Interviewer: What surface does this nanobody cover on its target, a DUF2283 domain-containing protein?

Designer: It lies across largely hydrophobic strands, their charged rim and the C-terminal tail. All structures and effects on binding described here come from computation rather than measurement.

Interviewer: We number each chain sequentially, without an antibody scheme.

The target is: MKITYDPEVDILRIIFSNVPIEESDEEKPGVIFDYDQSGNVVGLEITDASQRMDNPRRVEYSINEKSSFL

The starting binder is: QVQLQESGGGLVQPGGSLRLSCAASGFTSDFAIMSWVRQAPGEGREWVSDILVIVGATFYADSVKGRFTIARDNVKNTLYLLMDSLKSDDTAVYYCARHDFSTGSRPGSYDHWGQGTQVTVSS

Structure prediction before any mutation:
Amino acid sequence: MKITYDPEVDILRIIFSNVPIEESDEEKPGVIFDYDQSGNVVGLEITDASQRMDNPRRVEYSINEKSSFL
Amino acid sequence: QVQLQESGGGLVQPGGSLRLSCAASGFTSDFAIMSWVRQAPGEGREWVSDILVIVGATFYADSVKGRFTIARDNVKNTLYLLMDSLKSDDTAVYYCARHDFSTGSRPGSYDHWGQGTQVTVSS
């Protein structure tokens, strides 16, 4: 998984897989979903990211091997 | 064995506040969107708010922006909807729902639903 943030345009991009993107849709305002040929989400792009999260310049990710996730 | 359970609904006066909770259990991945969706009597389901679990990004319907706040407690695996400045139009059953990215379905369809909690805004 790769996360990039471009502060000049305020866009945070998440890449889950290097599988080629077949289709991209803005399913909801502010988020673009990238799909592979099977319809799996392989990436997404969050616009106006600083308005939607506390700090797009510092994304924290924790691996929880025991518990349920939200 | 996954489960979503809502709570916190009730009767409140216009201008009042409520906090809804959604307890999540059994989920093994954070590649998901968690949502609040509501349904008023005799109407279809209306999307209210999302949180993108992996990064915590939040999204709101125009009808609730500035009044509602989606929040989470990752220690308790609980999603919240903080509702302020409630109006009669907010009267509905509120559902917690989850879309898993790995299921091959599009965002806007939901793989798991709670049972709903009733919110009634009336004087």

What does S102->E do in the binder's CDR3?

Designer: The modelled interface is essentially unchanged, so the start remains the current lead. Serine only grazes target N40, and glutamate finds no lasting partner.

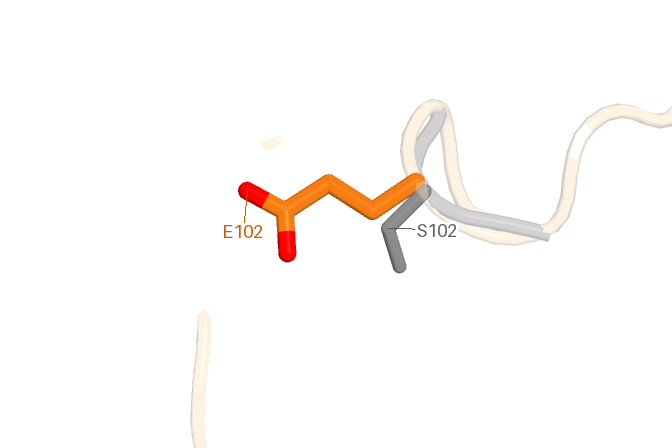
S102->E, with no target residue near enough to draw; close-ups show old side chains in gray, new ones in orange and target residues in blue. Throughout, dashed lines are the polar contacts of just the one model drawn; the text goes by what most predictions agree on, which may be fewer bonds.

Interviewer: And D30->E/D50->W/V55->M?

Designer: The modelled interface deteriorates. In CDR1, residue 30 moves from target Y61 to F69. In CDR2, methionine adds contacts with target L12 and M53, while tryptophan reaches target V31 but gives up a salt bridge to K28. Extra bulk apparently isn't enough.

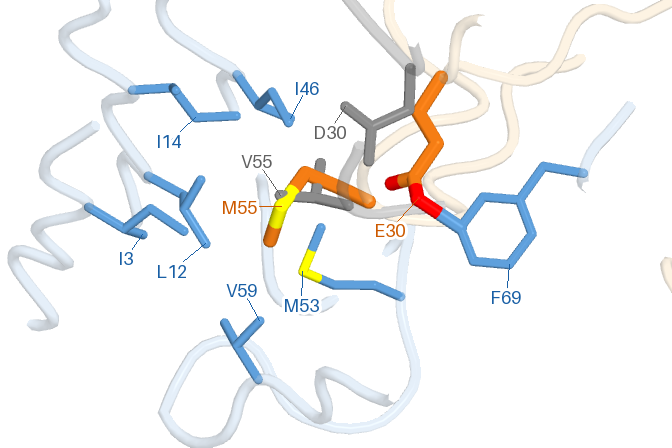
V55->M and D30->E with target L12, I14, M53, V59 and F69.

Interviewer: How about F31->N/P107->G?

Designer: This improves the modelled interface and becomes the current lead. In CDR3, proline's packing against target E27, F33 and Y35 gives way to a backbone hydrogen bond with Y35, perhaps allowed by glycine's flexibility. In CDR1, asparagine loosens contact with target F16. Neither mutation can take sole credit.

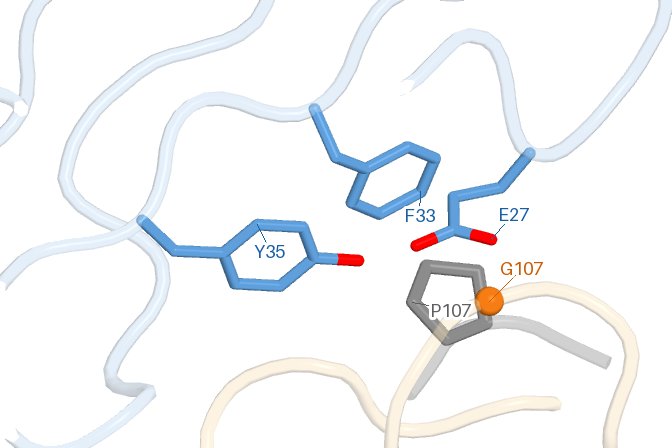
P107->G beside target E27, F33 and Y35.

Interviewer: What comes of D30->F/F59->D/R106->L?

Designer: The modelled interface deteriorates sharply. Binder F59 in CDR2 rests on target G30, V31 and R52, and aspartate trades that for salt bridges to K28 and R52. Leucine forfeits arginine's bridges to target E23 and E27, while residue 30 stays against target F69. The new charge pairs seem poor compensation.

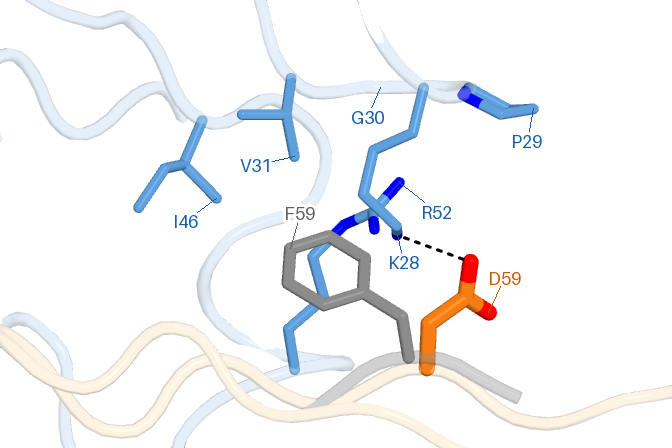
F59->D among target K28, G30, V31 and R52.

Interviewer: And N31->D/S105->T?

Designer: The predicted interface gets worse. Aspartate meets target F16, possibly an awkward setting for a charge, and neither side chain at binder position 105 has a stable partner. Some contacts with the target's tail, at F69 and L70, also disappear.

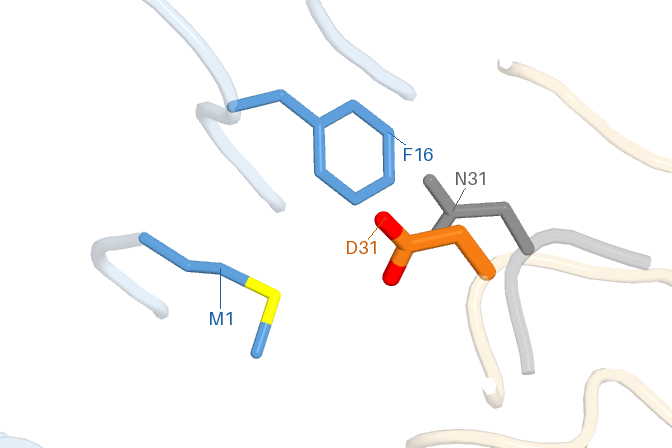
N31->D near target M1 and F16.

Interviewer: What about S29->H/F59->I?

Designer: There is a large deterioration in the model. Isoleucine touches target P29 and R52 but leaves G30 and V31, suggesting that a flat ring fits better. Histidine in CDR1 brushes target Y61 instead of the tail, and packing on the tail thins.

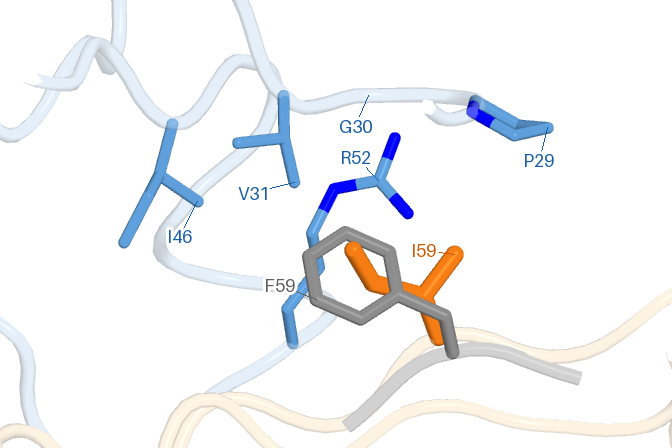
F59->I with target P29, G30, V31 and R52.

Interviewer: How does I33->R fare alone?

Designer: The modelled interface deteriorates severely, and the binder can't be placed reliably. This CDR1 isoleucine lies against target K28 and F33, so arginine would probably crowd the site and put like charges together.

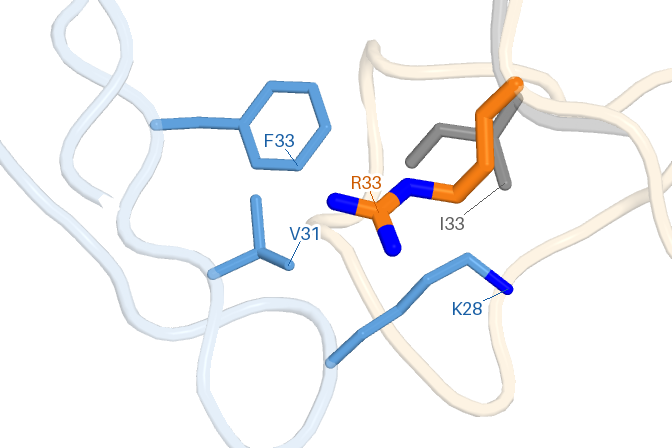
I33->R overlaid on the earlier pose, with target K28, V31 and F33.

Interviewer: And N31->I/D50->Y/G104->T?

Designer: The modelled interface improves, making this variant the current lead. Isoleucine restores packing on target F16. Tyrosine replaces the salt bridge with packing against target K28 and P29, plus a hydrogen bond to the P29 backbone. Threonine only skims target G39 and N40. Better nonpolar fit is plausible, though no mutation is isolated.

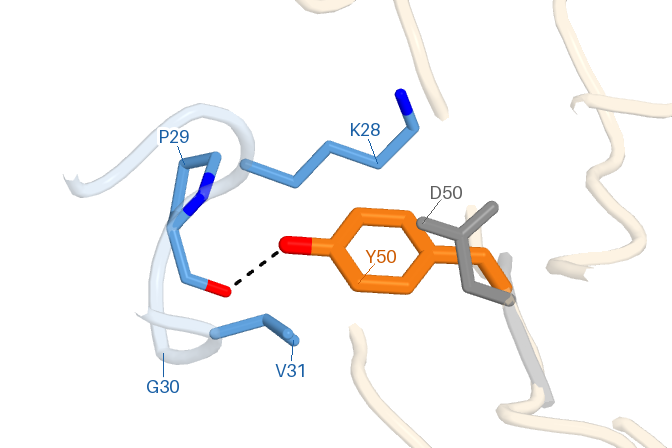
D50->Y beside target K28, P29, G30 and V31.

Interviewer: What happens with L52->I/G107->P?

Designer: The computed interface deteriorates. Isoleucine in CDR2 keeps target L44 and I46 and adds V31, and proline regains its earlier contacts. However, binder Y50 leaves target P29 and binder Y110 leaves target K28, so the cost may lie in shifted neighbours.

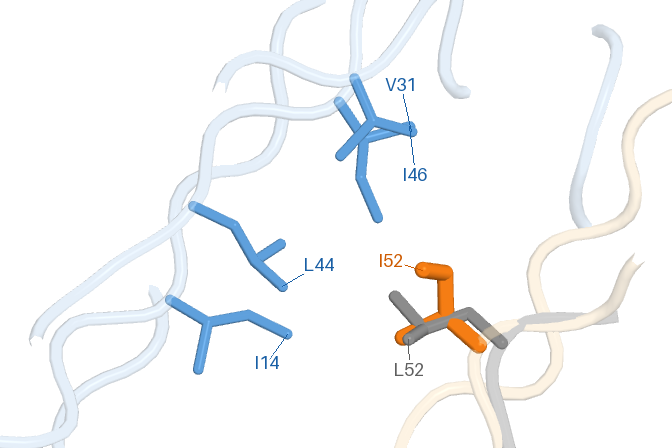
L52->I among target I14, V31, L44 and I46.

Interviewer: And V53->W/R98->Y?

Designer: The modelled interface is far worse. Binder R98 in CDR3 hydrogen-bonds to the backbone of target L70, which binder V53 in CDR2 lightly touches. Neither replacement holds a contact, and other tail contacts go too, suggesting that the tail is dislodged.

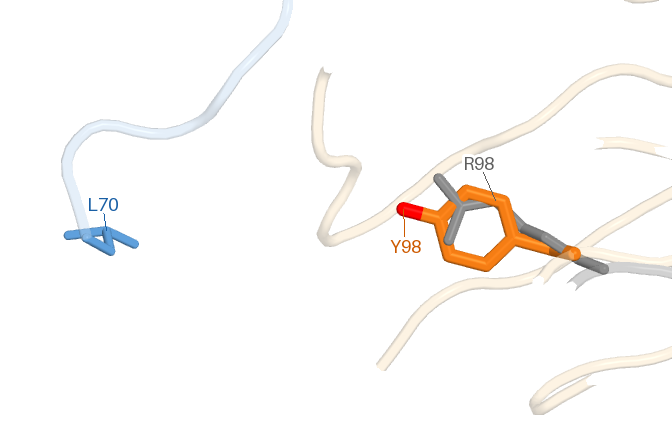
R98->Y with target L70.

Interviewer: What does V53->L do?

Designer: It improves the modelled interface and is carried into the current lead. Leucine settles against target L70, which valine hardly reaches. A little more aliphatic length seems to fill the gap, whereas tryptophan may be too bulky.

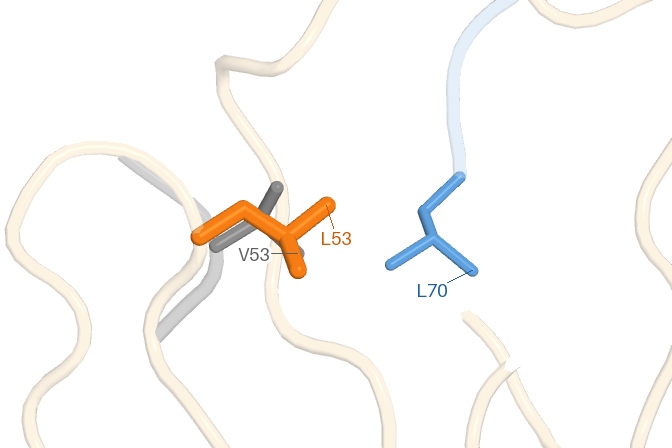
V53->L with target L70.

Interviewer: How about Y50->D/T104->G/G108->Y?

Designer: In the model, the interface deteriorates. Aspartate recovers the bridge to target K28, glycine's backbone bonds to target N40, and the new tyrosine meets target K28 and F33. But binder residues 47 and 50 both lose target P29, which may outweigh those gains.

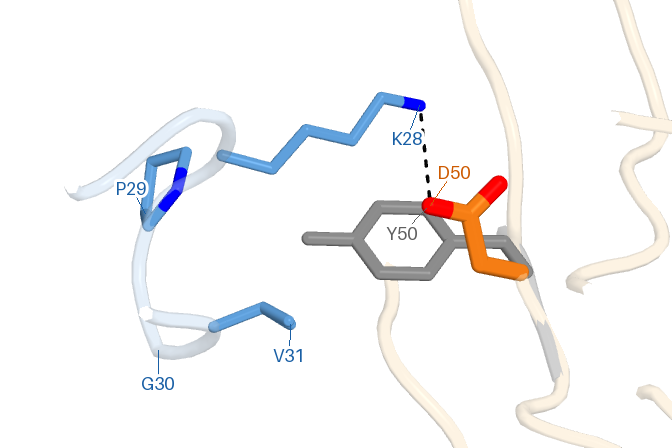
Y50->D beside target K28, P29, G30 and V31.

Interviewer: And F59->Q?

Designer: That worsens the modelled interface. The ring covers target G30, V31, I46 and R52, while glutamine just grazes P29 and R52. As a lone mutation, it supports the idea that this patch prefers a broad nonpolar face.

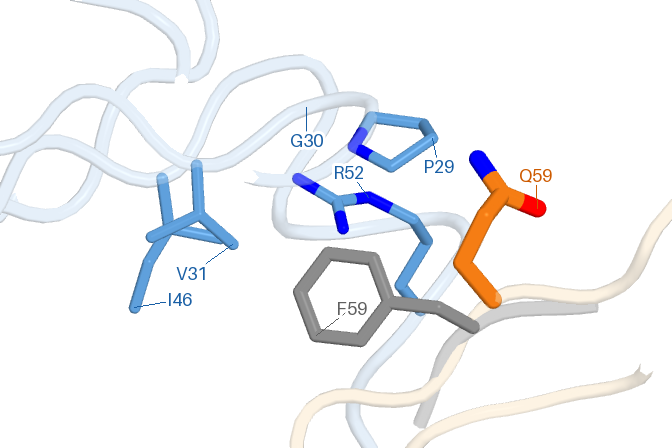
F59->Q with target P29, G30, V31, I46 and R52.

Interviewer: What follows from F27->D/L52->I/R98->L?

Designer: A steep deterioration of the predicted interface. Binder F27 in CDR1 pairs its backbone with target F69 and leans on L70. Aspartate does neither, and leucine loses arginine's bond to the tail. Isoleucine exchanges target L44 for V31. Releasing the tail is a likely cost.

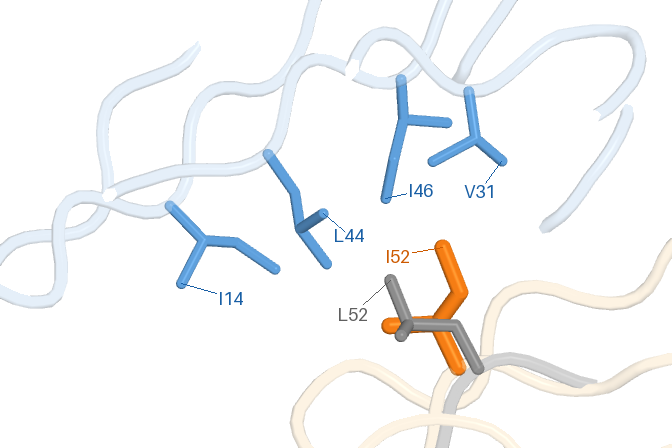
L52->I with target I14, V31, L44 and I46.

Interviewer: And S29->D/L52->G?

Designer: The modelled interface deteriorates greatly, leaving no trustworthy pose. Glycine removes the side chain that covers target L44 and I46, and aspartate puts a charge near the hydrophobic tail. Either could contribute.

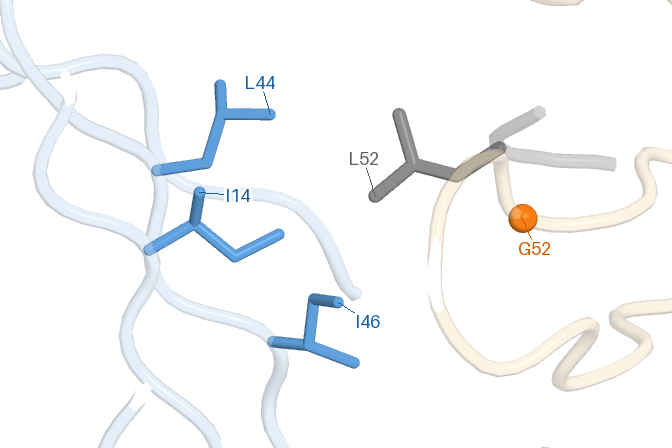
L52->G overlaid on the earlier pose, with target I14, L44 and I46.

Interviewer: What about I33->E/T104->N/R106->M?

Designer: The model gives a much poorer interface. Glutamate bridges to target K28 but abandons F33, methionine keeps target Y35 but loses the E23 bridge, and asparagine stays peripheral. Together with the arginine variant, this suggests that binder position 33 suits neither charge.

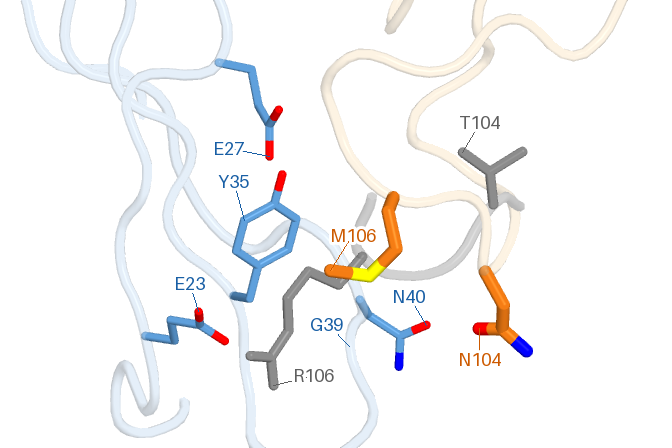
R106->M and T104->N near target E23, E27, Y35, G39 and N40.

Interviewer: And Y50->D/L53->D/T58->K?

Designer: The modelled interface deteriorates heavily. The aspartates lose target P29 and L70 respectively, and more tail contacts vanish. Lysine in CDR2 retains backbone pairing with target R52 but lacks threonine's side-chain hydrogen bond. Added salt bridges, including one to target K28, apparently can't make up for this.

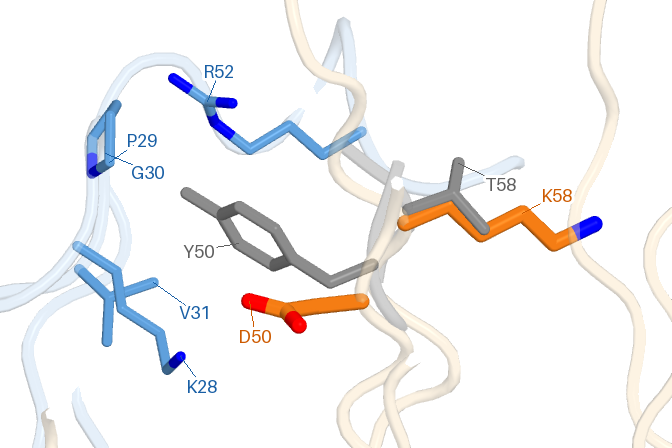
Y50->D and T58->K with target K28, P29 and R52.

Interviewer: How does F27->W/G107->Y fare?

Designer: Far worse, in the predicted interface. Tryptophan loses phenylalanine's hold on target F69 and L70, and tyrosine loses even glycine's light touch on target E27 and Y35. Both rings may be too large for their sites.

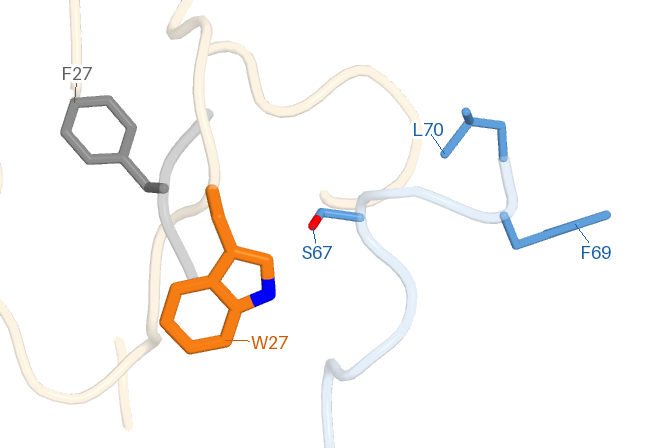
F27->W beside target S67, F69 and L70.

Interviewer: And H99->F/S105->Q/R106->W in CDR3?

Designer: The modelled interface deteriorates sharply. Histidine lies against target K28 and F33 and hydrogen-bonds to the lysine, whereas phenylalanine only brushes F33. Tryptophan loses arginine's contacts with target E23 and Y35, and glutamine finds no partner. The lost polar pairing probably matters.

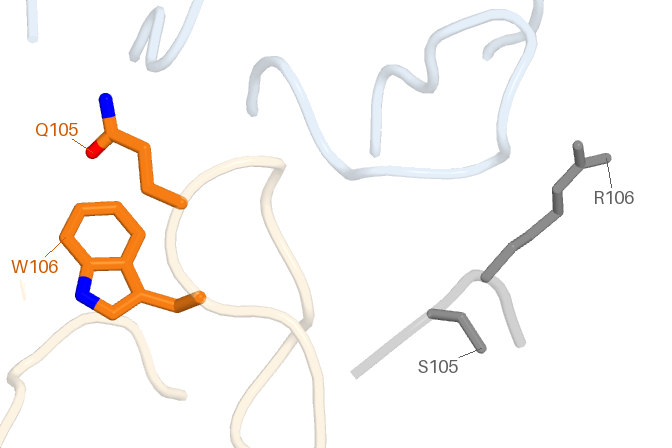
R106->W and S105->Q, with the old binder overlaid on the new pose and no target residue near enough to draw.

Interviewer: Which design comes out best overall?

Designer: The one carrying F31->I/D50->Y/V53->L/G104->T/P107->G relative to the start. Its modelled interface is greatly improved and confidently predicted.

Its sequence is: QVQLQESGGGLVQPGGSLRLSCAASGFTSDIAIMSWVRQAPGEGREWVSYILLIVGATFYADSVKGRFTIARDNVKNTLYLLMDSLKSDDTAVYYCARHDFSTTSRGGSYDHWGQGTQVTVSS

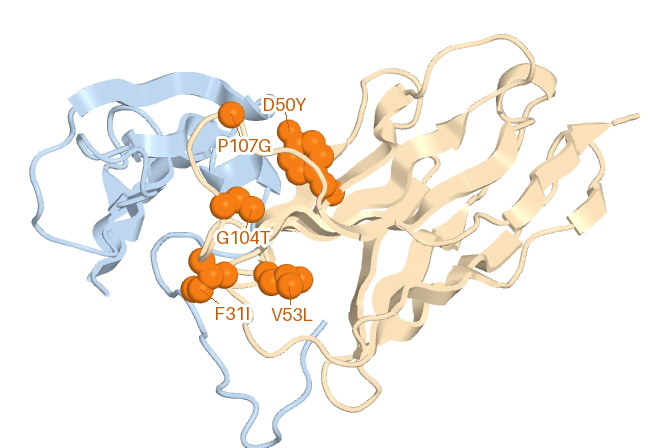
The final complex, with the target pale blue, the binder pale orange and side chains that differ from the start as orange spheres.

Interviewer: So what does this target want from a binder?

Designer: The predictions favor nonpolar side chains over the strands and adjoining loops: binder I31 on target F16, I33 on target F33, L52 on target L44 and I46, and an aromatic F59 across target G30, V31 and R52. Binder I54, V55 and F101 extend that cover, though no variant tests them individually.

At the target's tail, they favor binder F27, a medium aliphatic side chain at position 53, and R98 bonding to the backbone of target L70. At the rim, they favor binder Y50 and H99 around target K28, T58 bonding to the backbone of target R52, R106 pairing with target E23, and glycine at position 107, although that evidence comes from combined mutations.

They disfavor charge at binder position 33, losing the ring at 59, oversized side chains beside the tail, and trading close packing for extra salt bridges.